Nanobody mutations against a Vibrio gazogenes sulfur carrier protein

The target is the sulfur carrier protein of Vibrio gazogenes.

Target sequence: MEKISLVPSVVMMIAMTREDEMNIQIMLNEAVYTFPAGITLAQVISQLHLPEQGCVFALNEQVMTKSRWSQVMLNDGDQISLFQVIAGG

Starting nanobody, numbered sequentially rather than by an antibody scheme: QVQLVESGGGLVQAGGSLRLSCAASGNISIIFSMGWYRQTPGSQRELVATIGYRGGRFAGNTNYVDSVKGRFTISGDNAKNTVYLQMSSLKPEDTAVYYCNLVAWDYDTGDAEDYWGQGTQVTVSS

Backbone model:
């Protein structure tokens, strides 16, 4: 399997608002992203326009099947890895 | 097709031990993990423990829900495609149906999919 490497978005300075107290940080393939608390894996995949076919997503090294994406709420400090399943040649 | 066969459930007094087994068989594709989940009536199925599958063997990270850390141990036997859950210091709140889980690539759907056993009842009396 091959990890899909995404260009990191290194700096998103979050403007201080009352909503910022409800934010979490997650790591996706070594890049840090900020989202509102309560966000699901499905929402992260959608918002970042990540590939959904031929790929495997792992949360904290645990592969999450597609049917679980909308049921899995992310926590501050969670690590997401994106892998491509490659058939051998 | 994939089949998961669980065994080892039963009735045990609080403080006791049980060992669950789950044998995986059939036409299994790329394995990502195996594990155990549990469910009580009226609740969603919850993770208990997982073990990663790397390089054709159970040689990966283990993960546990906090409530079982230090009491339960997941392990695997590569020769038998079998995972075990050793449960010790059992508490009444561990009472549930325990389901074996396999996460593997499914060539028909083109996705990683969950496969589940039929469940085995664990009952811990006080």
């Amino acid at each position: 399997m091959e990890k899909i490497s995404l260009v990191p978005s290194v700096v998103m300075m979050i403007a201080m608002t009352r909503e910022d107290e409800m934010n979490i940080q997650i790591m996706l393939n070594e890049a840090v992203y900020t989202f509102p608390a309560g966000i699901t894996l499905a929402q992260v995949i959608s918002q970042l326009h990540l590939p959904e076919q031929g790929c495997v997503f792992a949360l904290n090294e645990q592969v999450m099947t597609k049917s679980r994406w909308s049921q899995v709420m992310l926590n501050d400090g969670d690590q997401i890895s994106l892998f491509q399943v490659i058939a051998g040649g | 097709q994939v089949q998961l066969v669980e065994s080892g459930g039963g009735l045990v007094q609080a403080g006791g031990s049980l060992r669950l087994s789950c044998a995986a068989s059939g036409n299994i594709s790329i394995i990502f993990s195996m594990g155990w989940y549990r469910q009580t009536p009226g609740s969603q199925r919850e993770l208990v423990a997982t073990i990663g599958y790397r390089g054709g063997r159970f040689a990966g990270n283990t993960n546990y829900v906090d409530s079982v850390k230090g009491r339960f141990t997941i392990s695997g036997d590569n020769a038998k495609n079998t995972v075990y859950l050793q449960m010790s210091s059992l508490k009444p709140e561990d009472t549930a149906v325990y389901y074996c889980n396999l996460v593997a690539w499914d060539y028909d759907t083109g996705d990683a999919e969950d496969y589940w056993g039929q469940g085995t009842q664990v009952t811990v009396s006080s």

All structures and binding changes here are computed predictions, none confirmed by measurement.

1. What does the nanobody framework mutation N101->W do? Prediction: It is damaging. N101 only grazes target R68, and the much larger tryptophan merely brushes target Q62 and R68, apparently adding bulk without useful packing. The parent sequence, meaning the best design so far, changes only when a candidate scores above it.

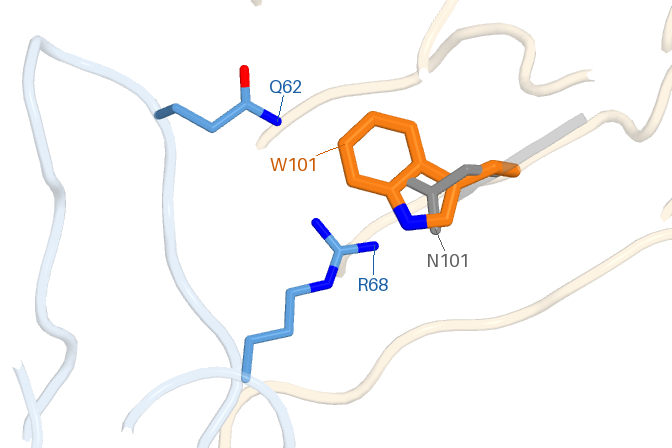
N101->W beside target Q62 and R68, with the old side chain gray, the new one orange and target residues blue. Dashes in these pictures mark polar contacts in a single prediction; the discussion ignores those that don't recur across predictions.

2. How does A112->K + D114->E in CDR3 fare? Prediction: It scores far below the parent sequence. D114 packs against and hydrogen-bonds to target T65 and forms a salt bridge with target R68, while A112 lightly touches target V63, T65 and K66. The candidate cannot be placed reliably on the target. Glutamate's extra length may spoil the geometry, or lysine may be repelled by this basic patch.

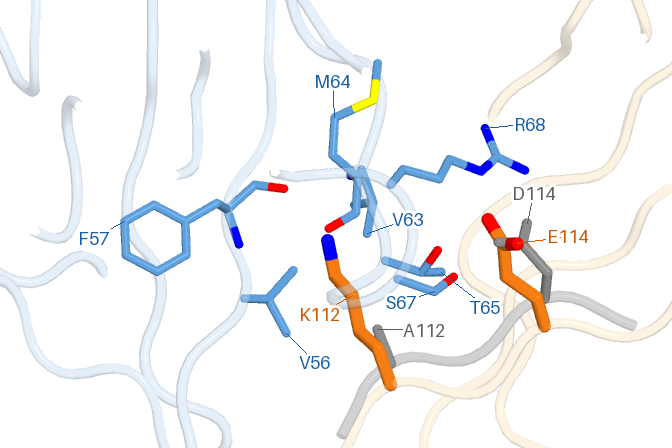
A112->K + D114->E laid onto the parent's pose, near target V63, T65 and R68.

3. What follows from V103->L + A112->V in CDR3? Prediction: Binding is less likely, by the model. Leucine keeps valine's packing against target V63, and V112 adds packing against target V56 and V63. However, binder Y37 loses its hydrogen bond to target R68, and binder D114 loses its hold on target T65. The added bulk may displace these polar contacts.

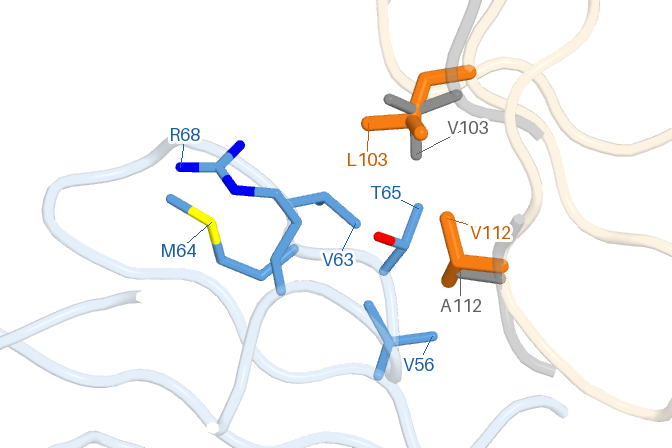
V103->L + A112->V near target V56, V63, T65 and R68.

4. What happens with F32->D + T50->Q, in CDR1 and CDR2? Prediction: The pair is strongly deleterious. In the parent, F32 rests against target V56 and V63, and T50 only skims target Q62. No dependable pose emerges for the candidate. Placing a charge against the valines is a plausible cause, although the mutations are not separated.

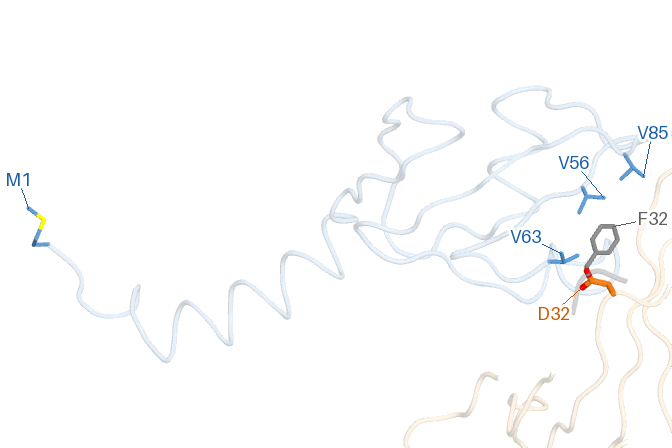
F32->D near target V56, V63 and V85.

5. How does W105->Q + D111->T in CDR3 compare? Prediction: It scores below the parent sequence. W105 covers target G54, V56 and V85, whereas glutamine retains only V85. Binder position 111 makes glancing contacts either way. New backbone hydrogen bonds, from binder T109 to target G54 and binder A112 to target K66, seem not to offset the lost ring.

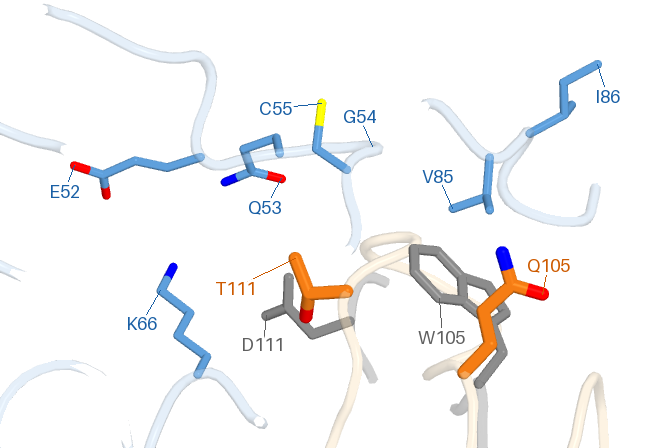
W105->Q + D111->T near target E52, G54, K66 and V85.

6. What is the effect of A112->S + D114->V in CDR3? Prediction: It is severely damaging. The model finds no trustworthy pose. Valine cannot reproduce aspartate's side-chain hydrogen bond to target T65 or its salt bridge with target R68, which may explain the result, though the polar serine could contribute.

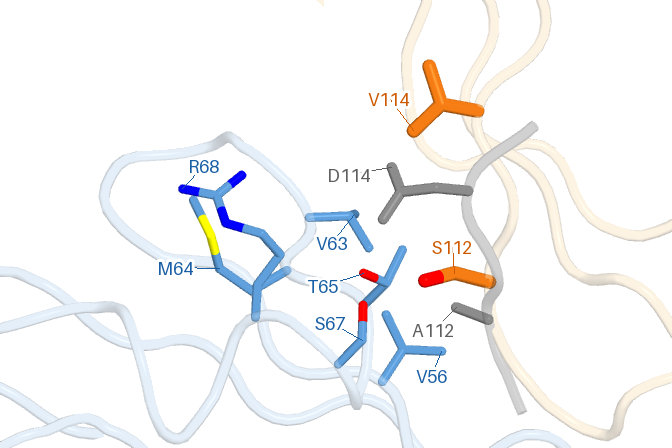
A112->S + D114->V near target V63, T65 and R68.

7. Where does E113->Q in CDR3 stand? Prediction: It is beneficial, and the candidate becomes the parent sequence. Both side chains only graze target T65. The mutation removes a negative charge while preserving size, but the contacts do not explain the gain.

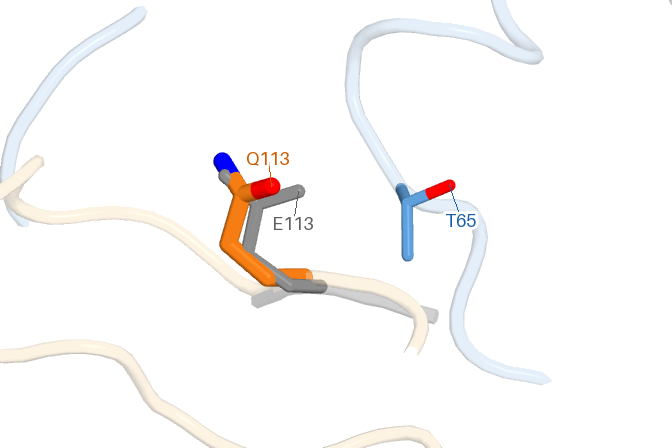
E113->Q beside target T65.

8. What does T109->N + G110->T do in CDR3? Prediction: It is neutral and is not carried forward. The backbone hydrogen bond between binder position 110 and target G54 survives, suggesting that glycine is unnecessary there. Hydrogen bonds from binder T109 to target Q53 and binder N61 to target E61 disappear without evident cost.

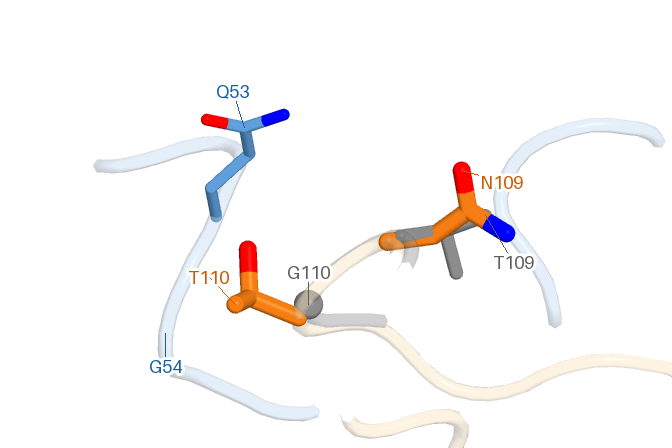
T109->N + G110->T beside target Q53 and G54.

9. How does T109->A in CDR3 fare? Prediction: It is tolerated, scoring about level with the parent sequence. Alanine keeps the backbone hydrogen bond to target Q53, so threonine's hydroxyl appears dispensable.

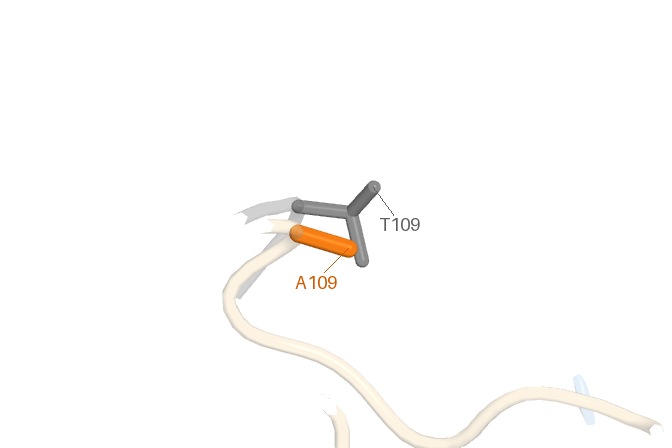
T109->A, with no target residue near enough to draw.

10. What comes of F32->L + Q113->Y, in CDR1 and CDR3? Prediction: Binding is far less likely, by the model. Leucine still lies against target V56 and V63, and tyrosine, like glutamine, hardly reaches target T65. Binder N61 loses its bond to target E61, while binder Y37 and L47 engage target Q62 and binder D111 forms a salt bridge with target K66. These contacts do not explain so large a loss, and either mutation could be responsible.

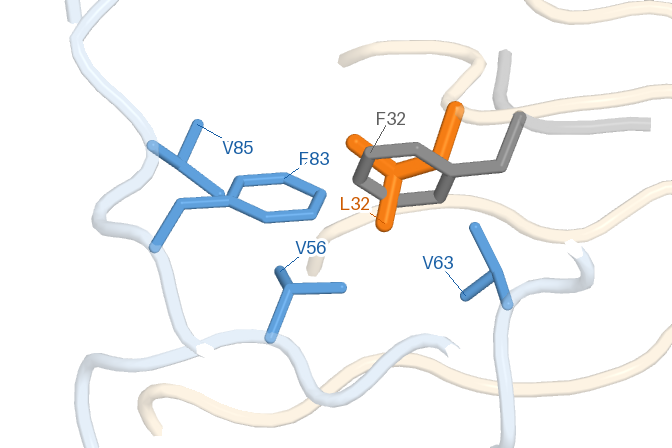
F32->L near target V56, V63, F83 and V85.

11. What does D114->Y in CDR3 do? Prediction: It is deleterious. Tyrosine still packs against target T65 and bonds to the backbone of target V63, but aspartate's hydrogen bond to T65 and salt bridge with target R68 are gone. The pose shifts, adding some contacts but breaking the bonds from binder Y37 to target R68 and binder G110 to target G54. Aspartate probably helps set the nanobody's orientation.

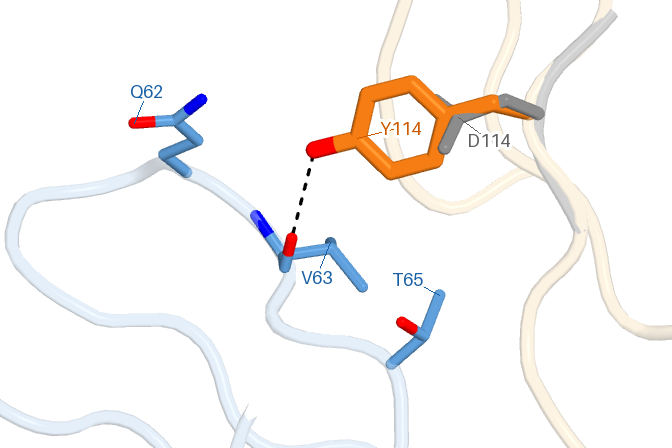
D114->Y near target Q62, V63 and T65, with the old binder laid onto the new pose.

12. How does Y107->R in CDR3 compare? Prediction: It is neutral, so Y107 stays. Tyrosine brushes target A87, while arginine lies against target G89. Contact with this probably flexible end of the target chain may be worth little.

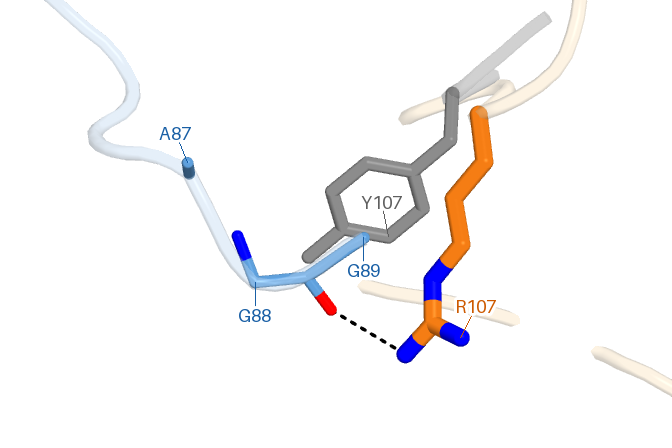
Y107->R near target A87, G88 and G89.

13. What follows from G110->E + D111->M in CDR3? Prediction: The pair is advantageous and joins E113->Q in the parent sequence. E110 preserves the backbone hydrogen bond with target G54. Where D111 only skims target E52 and K66, methionine packs against both and against target Q53. Its flexible, nonpolar chain may suit the carbon-rich stems of these polar residues, although neither mutation is tested alone.

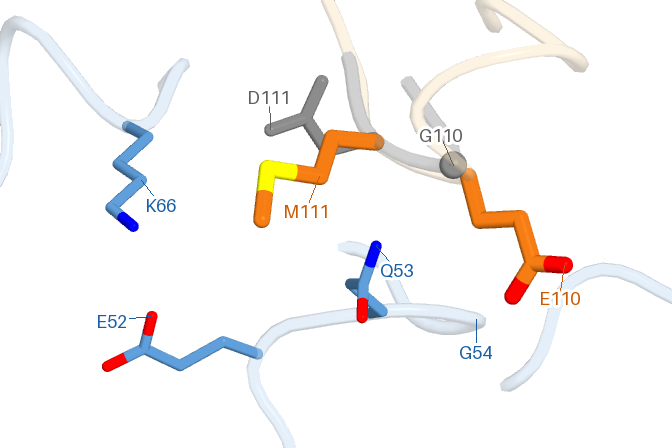
G110->E + D111->M near target E52, Q53, G54 and K66.

14. What is the effect of W105->I in CDR3? Prediction: A large loss results. Tryptophan spans target G54, C55, V56 and V85, but isoleucine reaches only V85. Binder T109 and E110 also lose their backbone bonds to target Q53 and G54, and binder M111 leaves target E52. Hydrophobicity alone seems insufficient, as the broad ring may support the neighboring loop.

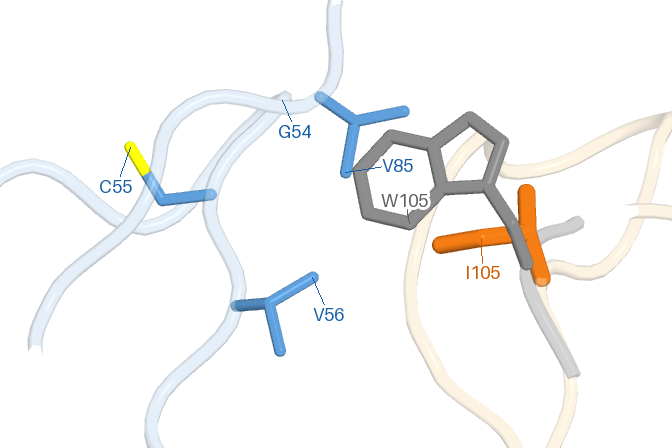
W105->I near target G54, C55, V56 and V85.

15. Where does F32->I + R54->H, in CDR1 and CDR2, stand? Prediction: It scores far below the parent sequence. Isoleucine keeps target V63 but loses target V56, and binder V103 no longer packs against V63, although binder Y37 gains a bond to target Q62. Binder position 54 has no consistent target contact before or after, making the lost ring the likelier, though unproven, cause.

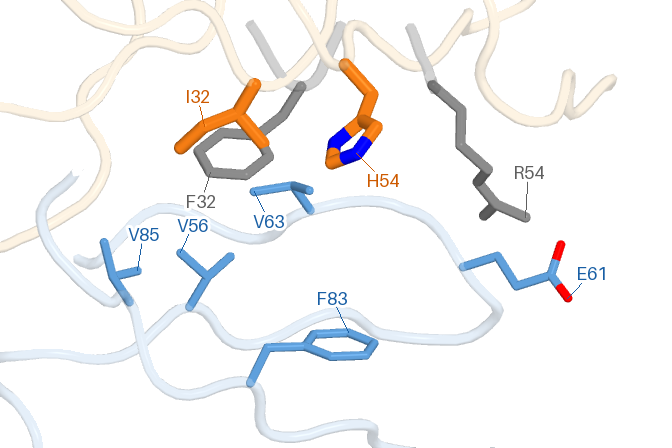
F32->I + R54->H with target V56, E61, V63 and F83.

16. What happens with F32->Y in CDR1? Prediction: It is tolerated without a gain, and F32 stays. Tyrosine rests against target V56 and V63 just as phenylalanine does, consistent with this hydrophobic patch suiting a flat aromatic ring.

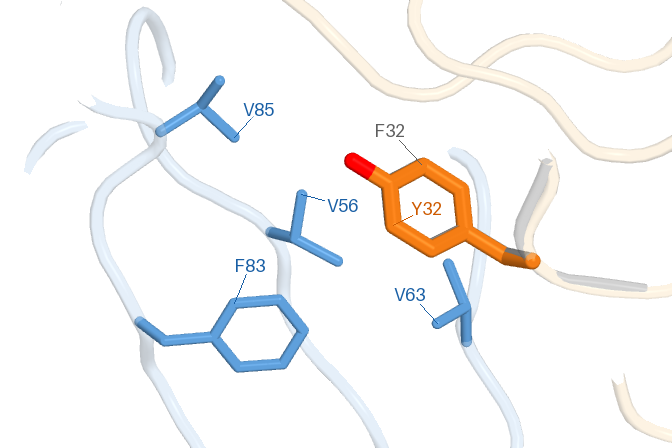
F32->Y near target V56, V63, F83 and V85.

17. How does W105->T in CDR3 fare? Prediction: It is strongly damaging. Tryptophan's broad packing shrinks to a faint touch on target V85. As with isoleucine, binder T109, E110 and M111 lose contacts with target Q53, G54 and E52, respectively. A small branched side chain apparently cannot cover this surface.

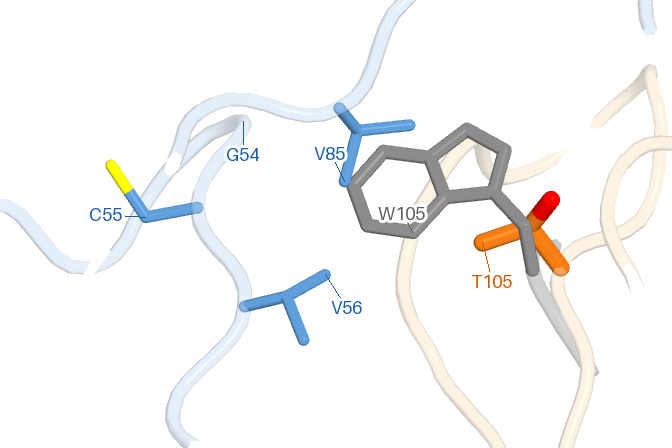
W105->T near target G54, C55, V56 and V85.

18. What does V103->A in CDR3 do? Prediction: It is neutral, and V103 is retained. Valine packs against target V63 and T65, while alanine only grazes T65. In possible compensation, binder A112 gains packing against target T65 and a backbone bond with target K66, and binder D114 hydrogen-bonds to target S67.

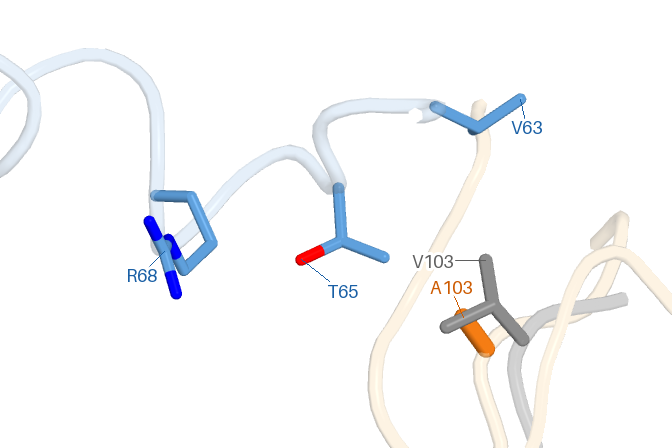
V103->A near target V63, T65 and R68.

The best design overall is candidate 13, carrying G110->E + D111->M + E113->Q. It is far more likely to bind than the starting nanobody, by the model, and its interface is predicted with moderate confidence.

Final sequence: QVQLVESGGGLVQAGGSLRLSCAASGNISIIFSMGWYRQTPGSQRELVATIGYRGGRFAGNTNYVDSVKGRFTISGDNAKNTVYLQMSSLKPEDTAVYYCNLVAWDYDTEMAQDYWGQGTQVTVSS

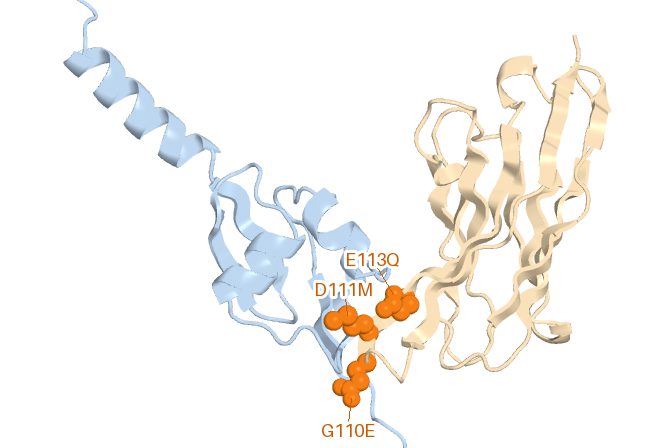
The final complex, with the target pale blue, the binder pale orange and side chains that differ from the start as orange spheres.

Against this target, the predictions favor aromatic packing flanked by polar anchors. Binder position 105 favors tryptophan across target G54, C55, V56 and V85, and position 32 takes phenylalanine or tyrosine against target V56 and V63. Aspartate suits binder position 114, engaging target T65 and R68, with binder Y37 also bonding to R68. Binder positions 109 and 110 make backbone bonds to target Q53 and G54 and accept varied side chains. Methionine at binder position 111, introduced with E110, is favored against target E52, Q53 and K66, and glutamine is preferred to glutamate at 113. Binder positions 103 and 107 tolerate alanine and arginine, respectively.

In the binder, the predictions argue against smaller residues at 105, replacing D114, and tryptophan at 101. They also disfavor nonaromatic residues at 32 and anything larger than alanine at 112, though that evidence comes only from paired mutations.